An arginine near the end of a helix stands out on this target, a PIN-domain ribonuclease of the VapC toxin family from Phreatobacter. In the starting model, several residues of the antibody's light chain gather around it, while the heavy chain covers neighbouring helices and an acidic loop. Everything described here, from the shapes of the complexes to how well each design does, comes out of computation and not out of an assay; whether any of these antibodies really binds is unknown.

The target chain reads: MDAIDTNILVRIIIRDDEDMYRRAAAALSQGPVLVPTTVLLEAEWVLRGRYGLDRDAIADSLTAFLGLPQVETQTPDAIHSALKLMRAGIDFADALHLSTAAPARRFVTLDVPLARRAQRLATPTPVSLA

The starting antibody, with its VH and VL domains, reads: VH: EVQLQESGPSLVKPSQTLSLTCSVTGVSVKSYNWNWIRKFPGNKFEYMGYILVIGYVVYNPSLKSRISFTRDTSKNQFYLKLNSVTTEDTATYYCAISLDKIWGAGTTVTVSS VL: DVVMTQSPVSLPVSLGDQASISCRSSQSLEELDFGGSVHWFLQKPGQSPKLLIYKVSNRASGVPDRFSGSGSGTDFTFKISRVEAEDLGVYFCFQDTIFPYTFGGGTKLEIK

Predicted structure:
Amino acid sequence: MDAIDTNILVRIIIRDDEDMYRRAAAALSQGPVLVPTTVLLEAEWVLRGRYGLDRDAIADSLTAFLGLPQVETQTPDAIHSALKLMRAGIDFADALHLSTAAPARRFVTLDVPLARRAQRLATPTPVSLA
Amino acid sequence: EVQLQESGPSLVKPSQTLSLTCSVTGVSVKSYNWNWIRKFPGNKFEYMGYILVIGYVVYNPSLKSRISFTRDTSKNQFYLKLNSVTTEDTATYYCAISLDKIWGAGTTVTVSS
Amino acid sequence: DVVMTQSPVSLPVSLGDQASISCRSSQSLEELDFGGSVHWFLQKPGQSPKLLIYKVSNRASGVPDRFSGSGSGTDFTFKISRVEAEDLGVYFCFQDTIFPYTFGGGTKLEIK
Repeated sequence: MDAIDTNILVRIIIRDDEDMYRRAAAALSQGPVLVPTTVLLEAEWVLRGRYGLDRDAIADSLTAFLGLPQVETQTPDAIHSALKLMRAGIDFADALHLSTAAPARRFVTLDVPLARRAQRLATPTPVSLA
Repeated sequence: EVQLQESGPSLVKPSQTLSLTCSVTGVSVKSYNWNWIRKFPGNKFEYMGYILVIGYVVYNPSLKSRISFTRDTSKNQFYLKLNSVTTEDTATYYCAISLDKIWGAGTTVTVSS
Repeated sequence: DVVMTQSPVSLPVSLGDQASISCRSSQSLEELDFGGSVHWFLQKPGQSPKLLIYKVSNRASGVPDRFSGSGSGTDFTFKISRVEAEDLGVYFCFQDTIFPYTFGGGTKLEIK
């Protein structure tokens, strides 16, 4: 099973270069592929920073990509939790941190807005302001 | 051969909605990402945003919620609407397929009472 | 937004001179280079912009080899080795690495 990088994922979602899109699609068709968690984090940042997609468009695009039958992730439940938290207003990086922090008893942060939002949500790991 | 042509009013009054059309020949409007760019007096360009092949639209935050893009595949056209215009929206407007390849000729819009 | 600071604003030359135009970004563009880059356009009066250099250093199709680009990080340079009359107009750098995409303020290449 091959792992794929951020550029393959982004070319499939954005399709801003037809030749690169065809190459990326060919890589996906060779069999099961693994999307590393760090690639998902980077992909969200690229989609937001380079391409200007809003929160819901990114969440929808990543969800659709991860729903492809040949696509696997290291921690599927944590990633689905992170996408749900992102749709609820938490930045994706923080949502991933919170969703992958098991078995920690709490997630400690200096980010006041994050701590406030997380207190209103049933996050996988409790959030504490330092 | 891909060709792009912008069309619309040359004069719009403040507070009105600016509507522009990009007419496309040589490719289907549904098969590519489409962009709007404008050039203000004084050689200042602003990238306004784009629509993805899959239909999501991405807008420059500076235009806030005043702007919308749509497309019509039966007419092979891509559209811009800009609400509540002011004199600061006076510019030449360009549509483009891929920023580094093909731009339309541009259409100049003056916002004046 | 990424500010692209272009200099000089006006560049008077004699035909046959070398011309050099600088563009600096307010953020490093290499760290965010997942398919985005810096590009150079020429706009002549009454015409739409024409791409000359893409992805820092690649000449667009049909662009003469007297045009070149270089740079990385925050500093990018566009050069014409021997200016010809057809090269006169306004040159713009453009970044599509970080949304919203942004242009430099332009450099007018004109005869002394």

Antibody residues are numbered sequentially along each chain. The arginine is target Arg50. At the start, VL Asp96 forms a salt bridge with it, VL Tyr101 lies against it, and the backbones of VL Phe34 and Gly35 hydrogen-bond to it. VL Phe99 covers the adjacent Tyr51 and Gly52. On the other side, the VH Asn33 side chain hydrogen-bonds to the backbone of target Ile14, and VH Tyr56 reaches target Asp60. Each design below is compared with the incumbent, the best design so far, which at first is the starting antibody.

The first design pairs VL p.Leu32Ile in CDR-L1 with VL p.Thr97Val in CDR-L3. It ranks level with the incumbent, which stays in place. Leu32 rests against target Trp45, and so does Ile32; residue 97 stays at the margin of Gly49 and Arg50 in either form. Leucine and isoleucine are similar in size and greasiness, which probably explains why so little moves.

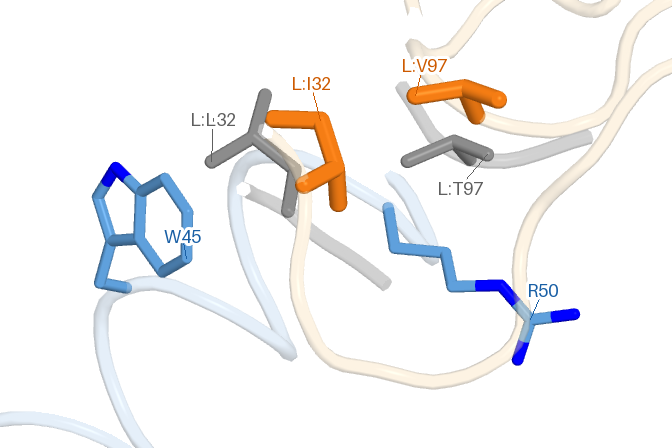
Close-up of VL p.Leu32Ile and VL p.Thr97Val near target Trp45 and Arg50, with the old side chains gray, the new ones orange and the target's residues blue. The close-ups each come from a single predicted structure, whose polar contacts are dashed; only those that persist from model to model count as bonds in the text.

The next design carries one change, VH p.Ser98Gly, in CDR-H3. It ranks better than the incumbent and replaces it, so Gly98 is carried forward. Neither serine nor glycine makes a lasting contact with the target, so the predicted gain has no visible source at the interface. Glycine removes a small polar side chain, but the contacts don't show why that helps.

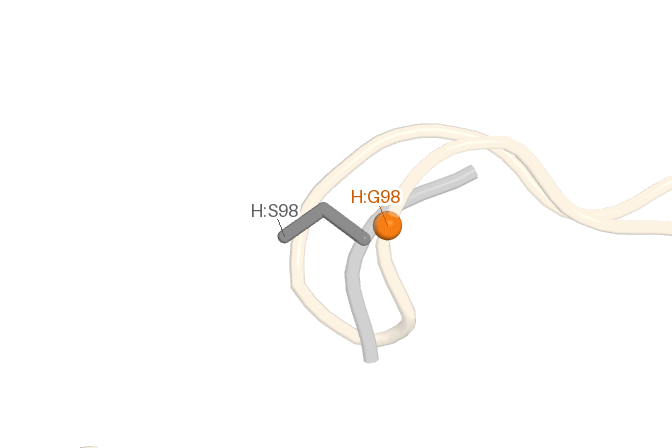
Close-up of VH p.Ser98Gly, where no target residue is close enough to be drawn.

VL p.Ile98Val, in CDR-L3, comes next. The design is predicted to bind about as well as the incumbent, and Ile98 is kept. This side chain only grazes target Gly49, and the slightly smaller valine does the same. Trading one small greasy side chain for another at the edge of the interface plausibly costs little and earns little.

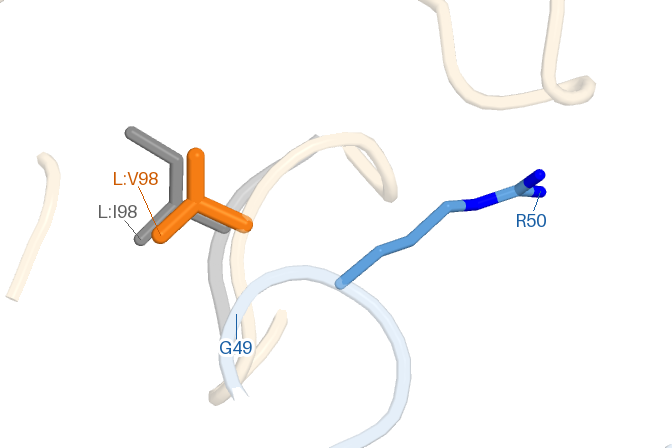
Close-up of VL p.Ile98Val beside target Gly49 and Arg50.

One residue along the same loop, the change is VL p.Phe99Ile. Here the predicted loss is large, and the incumbent stands. Phe99 lies against target Tyr51 and Gly52 while its backbone pairs with that of Gly49. With isoleucine, the model no longer places the antibody reliably, so the new contacts can't be read. The likely reason is the loss of a broad aromatic ring that isoleucine can't replace.

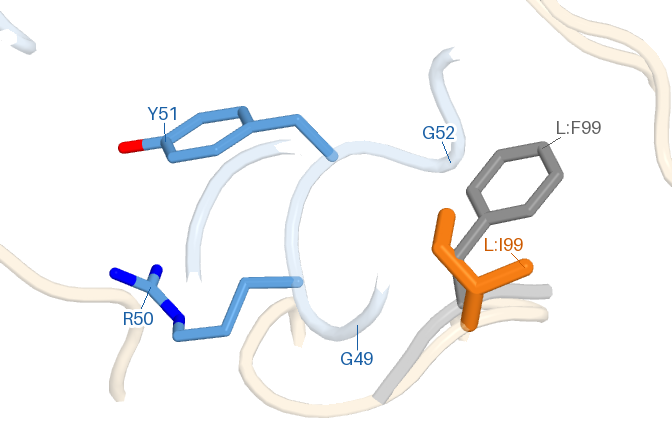
Close-up of VL p.Phe99Ile with target Gly49, Arg50, Tyr51 and Gly52.

Two heavy-chain changes then arrive together: VH p.Tyr56Arg in CDR-H2 and VH p.Leu99His in CDR-H3. The design is predicted to bind more tightly than the incumbent, and both changes are carried forward. Tyr56 sits against target Ala57 and Asp60 and hydrogen-bonds to Asp60; Arg56 keeps that position and forms a salt bridge with the aspartate. Leu99 has no lasting contact, whereas His99 rests on target Asp16 and Tyr51. Elsewhere, VH Ile54 now meets Asp60 and Ser61, but VL Asp96 loses its salt bridge with Arg50. A positive charge facing Asp60 is a reasonable source of the gain, though the two changes can't be separated.

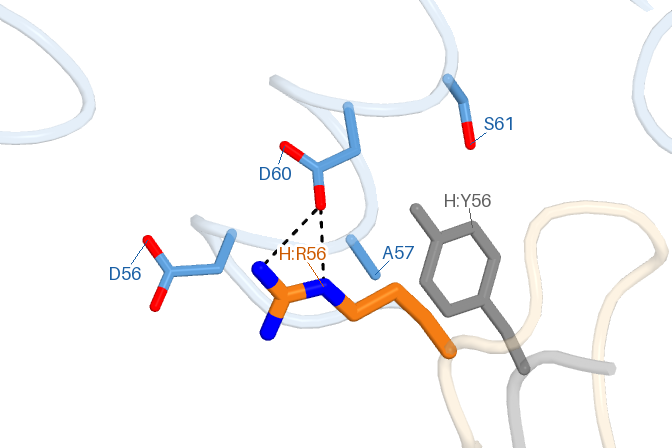
Close-up of VH p.Tyr56Arg with target Asp56, Ala57, Asp60 and Ser61.

That leaves VL Asp96, in CDR-L3, without a partner, and the next design makes the change VL p.Asp96Gly. It ranks higher than the incumbent, and Gly96 is carried forward. The aspartate has no lasting target contact in this incumbent, and glycine has none either. Removing a charged side chain that has lost its partner may cost little, but the contacts don't explain an actual gain.

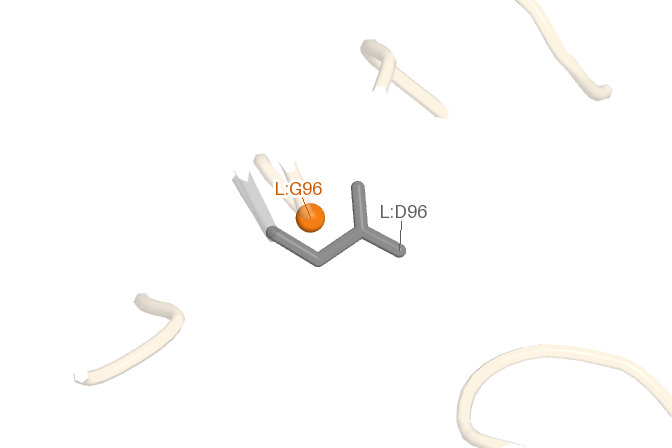
Close-up of VL p.Asp96Gly, where no target residue is close enough to be drawn.

VH p.Ile54Thr in CDR-H2 is now combined with VL p.Glu31Tyr in CDR-L1. The design ranks worse, so neither change is kept. Ile54 covers target Asp60 and Ser61, and threonine loses both. Glu31 forms a salt bridge with Arg50; Tyr31 gives that up but lies across Trp45, Val46, Gly49 and Arg50 and hydrogen-bonds to the backbone of Trp45 and Arg50. More contact at position 31 therefore doesn't rescue the design. The lost greasy contact and the lost charge pairing are both plausible causes, and nothing here tells them apart.

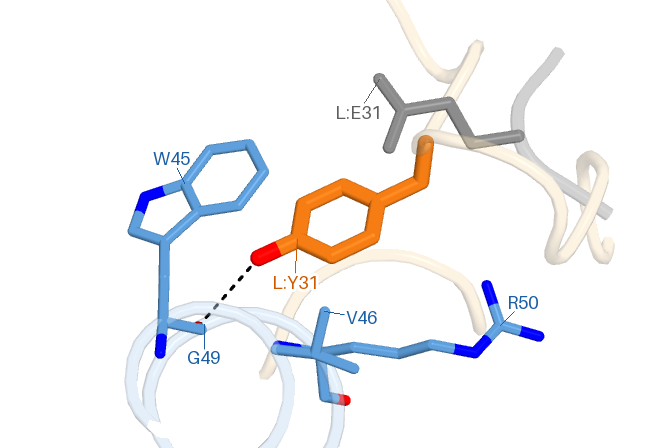
Close-up of VL p.Glu31Tyr with target Trp45, Val46, Gly49 and Arg50.

Four changes follow at once: VH p.Ser31Asp in CDR-H1, VH p.Val53Pro in CDR-H2, and VL p.Thr97Asn and VL p.Ile98Lys in CDR-L3. Together they are predicted to bind more tightly than the incumbent, and all four are carried forward. Residue 31 hydrogen-bonds to target Arg15 through its backbone both before and after. Val53 has no lasting contact, while Pro53 rests against Ile14, which VH Leu52 now also reaches. Asn97 touches Arg50 more lightly than Thr97 did, and residue 98 stays at the edge of Gly49 and Arg50. The added greasy contact with Ile14 may help, but no single change can take the credit.

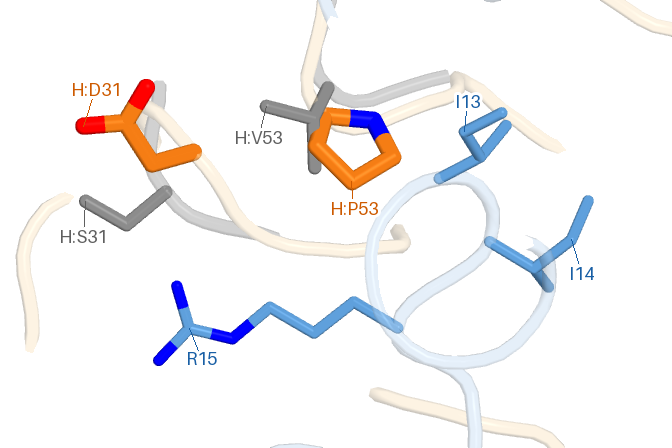
Close-up of VH p.Ser31Asp and VH p.Val53Pro with target Ile13, Ile14 and Arg15.

In CDR-H1, the change is VH p.Asn33Tyr. The design is predicted to bind more weakly, and Asn33 stays. The asparagine side chain hydrogen-bonds to the backbone of target Ile14 and rests against Asp16. Tyrosine covers Ile14, Arg15 and Asp16 but loses that hydrogen bond. The larger ring seems not to make up for the lost polar contact.

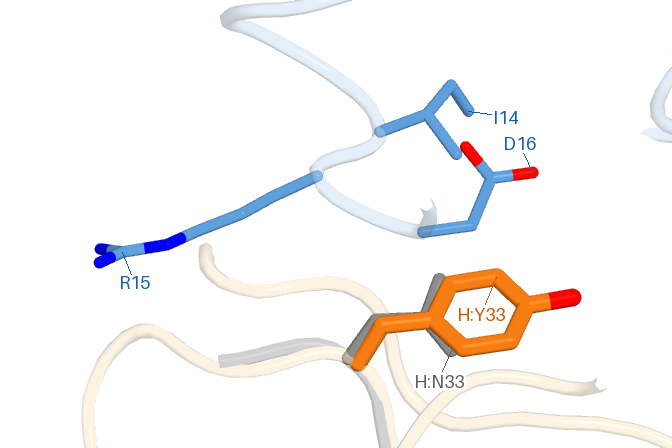
Close-up of VH p.Asn33Tyr with target Ile14, Arg15 and Asp16.

VH p.Ile54Asn returns to a CDR-H2 position already seen with threonine. This time the design ranks on a par with the incumbent, and Ile54 is retained. Isoleucine's greasy contact with target Asp60 and Ser61 gives way to a hydrogen bond between Asn54 and Ser61. One kind of contact appears to stand in for the other, as a polar side chain can suit a serine.

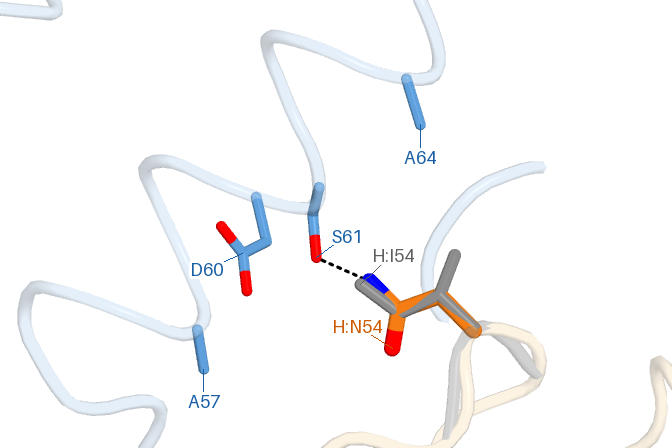
Close-up of VH p.Ile54Asn with target Ala57, Asp60, Ser61 and Ala64.

Back at CDR-H1, the change is VH p.Asn33Glu. It brings a predicted loss, and the incumbent is unchanged. Glutamate, like tyrosine, gives up the hydrogen bond to the backbone of Ile14. It still lies against target Asp16, but now sets one negative charge near another, and that repulsion probably adds to the cost.

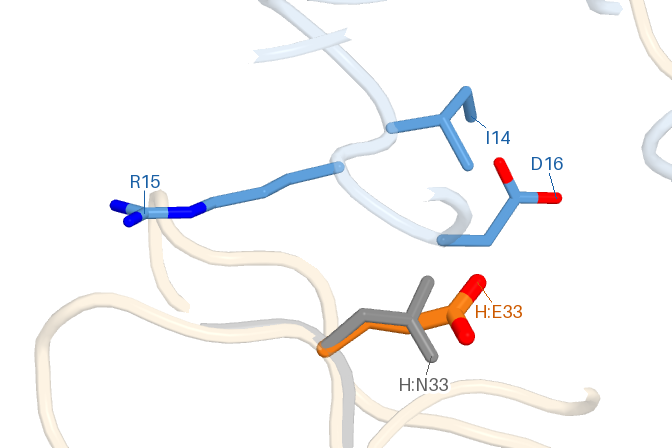
Close-up of VH p.Asn33Glu with target Ile14, Arg15 and Asp16.

On the light chain, the next change is VL p.Asp33Glu in CDR-L1. The design ranks neither clearly above nor clearly below the incumbent, so Asp33 remains. The backbone of residue 33 hydrogen-bonds to target Asn7 in both versions. Glutamate loses the side-chain contact with Asn7 and comes near Glu42, another negative charge. Since the backbone contact survives, the side chain may matter less here.

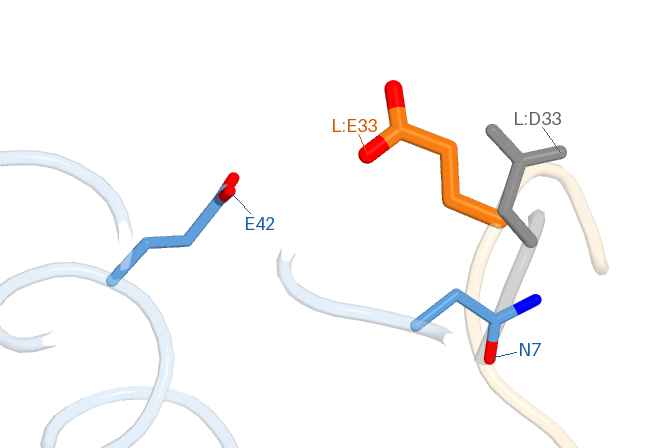
Close-up of VL p.Asp33Glu with target Asn7 and Glu42.

VH p.Asp31Tyr, in CDR-H1, is tried alone. Its predicted binding is essentially unchanged, and Asp31 stays. The hydrogen bond to target Arg15 comes from the backbone of residue 31, and it persists with tyrosine. That fits a position where quite different side chains are tolerated.

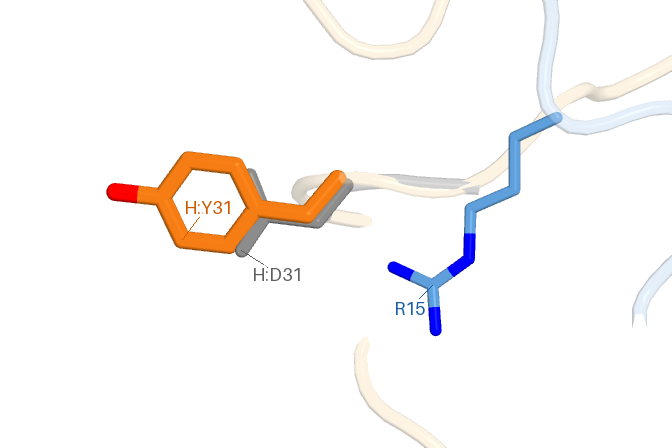
Close-up of VH p.Asp31Tyr with target Arg15.

Four heavy-chain changes are then made together: VH p.Asn33Leu in CDR-H1, VH p.Pro53Val in CDR-H2, and VH p.Asp100Leu and VH p.Lys101Ile in CDR-H3. The design ranks lower than the incumbent, and none is kept. Leu33 rests on target Ile14 but loses the hydrogen bond to its backbone and the contact with Asp16. Val53 touches Ile14 only lightly where Pro53 sat against it, and VH Arg56 loses its contact with Asp60. Residues 100 and 101 are marginal throughout. Leucine can't form the side-chain hydrogen bond that asparagine does, which may contribute, but the four effects are not separable.

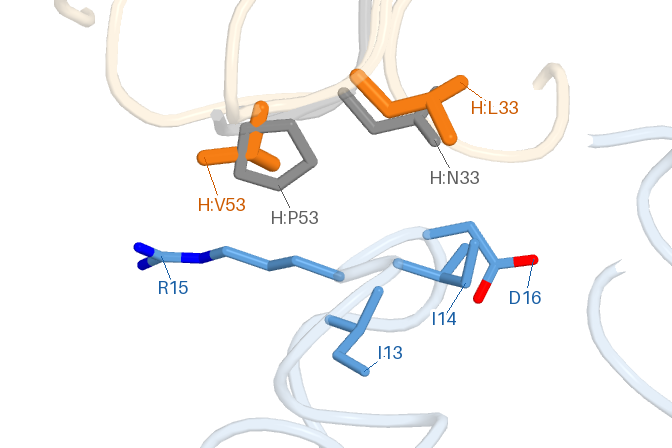
Close-up of VH p.Asn33Leu and VH p.Pro53Val with target Ile13, Ile14, Arg15 and Asp16.

VH p.Asn33Phe is paired with VH p.Lys101Val, in CDR-H1 and CDR-H3. The design ranks far worse, and the incumbent holds. Phe33 rests on target Ile14 and Asp16 but can't make the side-chain hydrogen bond to Ile14's backbone. Residue 101 has no lasting contact in either form, and VH His99 even gains a hydrogen bond to Asp16. The missing polar contact is a likely part of the loss, but the contacts don't explain its size.

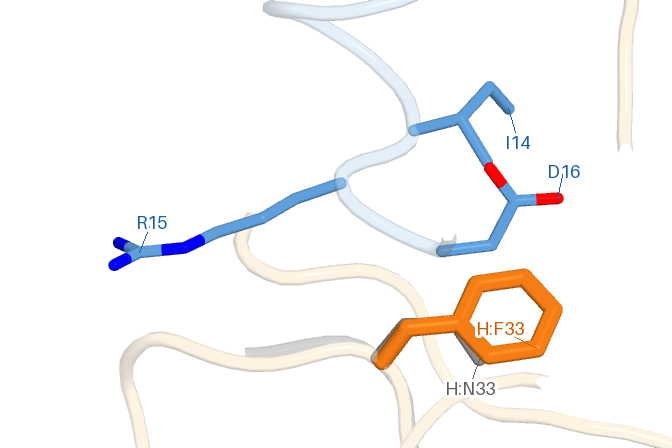
Close-up of VH p.Asn33Phe with target Ile14, Arg15 and Asp16.

The best design overall is therefore the one that took in VH p.Ser31Asp, VH p.Val53Pro, VL p.Thr97Asn and VL p.Ile98Lys, on top of VH p.Ser98Gly, VH p.Tyr56Arg, VH p.Leu99His and VL p.Asp96Gly. It ranks far better than the starting antibody, and its modelled interface is confident. Its sequence reads: VH: EVQLQESGPSLVKPSQTLSLTCSVTGVSVKDYNWNWIRKFPGNKFEYMGYILPIGRVVYNPSLKSRISFTRDTSKNQFYLKLNSVTTEDTATYYCAIGHDKIWGAGTTVTVSS VL: DVVMTQSPVSLPVSLGDQASISCRSSQSLEELDFGGSVHWFLQKPGQSPKLLIYKVSNRASGVPDRFSGSGSGTDFTFKISRVEAEDLGVYFCFQGNKFPYTFGGGTKLEIK

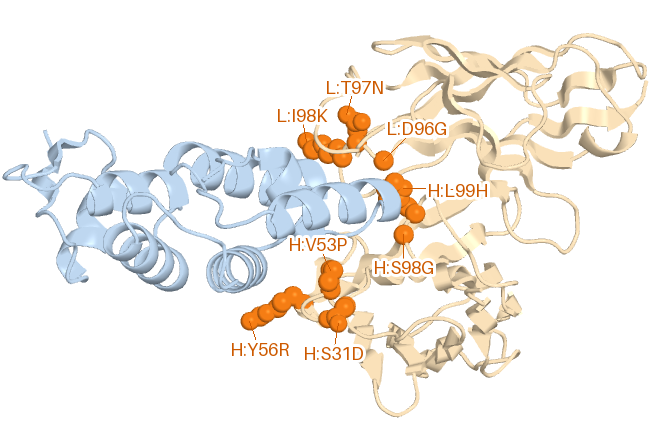
The whole final complex, with the target pale blue, the binder pale orange, and the side chains that differ from the start shown as orange spheres.

What the predictions favor at this site is a few well-matched contacts rather than simply more of them. VH position 33 wants asparagine, whose side chain reaches the backbone of target Ile14: tyrosine and glutamate each rank worse alone, and leucine and phenylalanine do so in combinations. An acid there also faces Asp16. VL position 99 wants the aromatic ring of phenylalanine against Tyr51 and Gly52; isoleucine is a poor substitute.

Near target Asp60, a positively charged side chain at VH position 56 looks well suited, although arginine was tested only alongside His99. At VH position 54, isoleucine or asparagine serves about equally, while threonine appears only in a weaker pair. Proline at VH position 53 belongs to a favorable set, but its own share is unknown. Glycine is favored at VH position 98 and VL position 96, for reasons the contacts don't reveal.

Some positions are forgiving: aspartate or tyrosine at VH position 31, and aspartate or glutamate at VL position 33, where backbone hydrogen bonds persist. Others look useful in the final model but were never varied, such as VH Tyr50, whose side chain hydrogen-bonds to the backbone of Tyr51, and VL Lys55, which pairs with Asp17. The predictions advise against giving up Asn33's polar contact for greasy bulk, placing an acid beside Asp16, or shrinking the ring at VL position 99.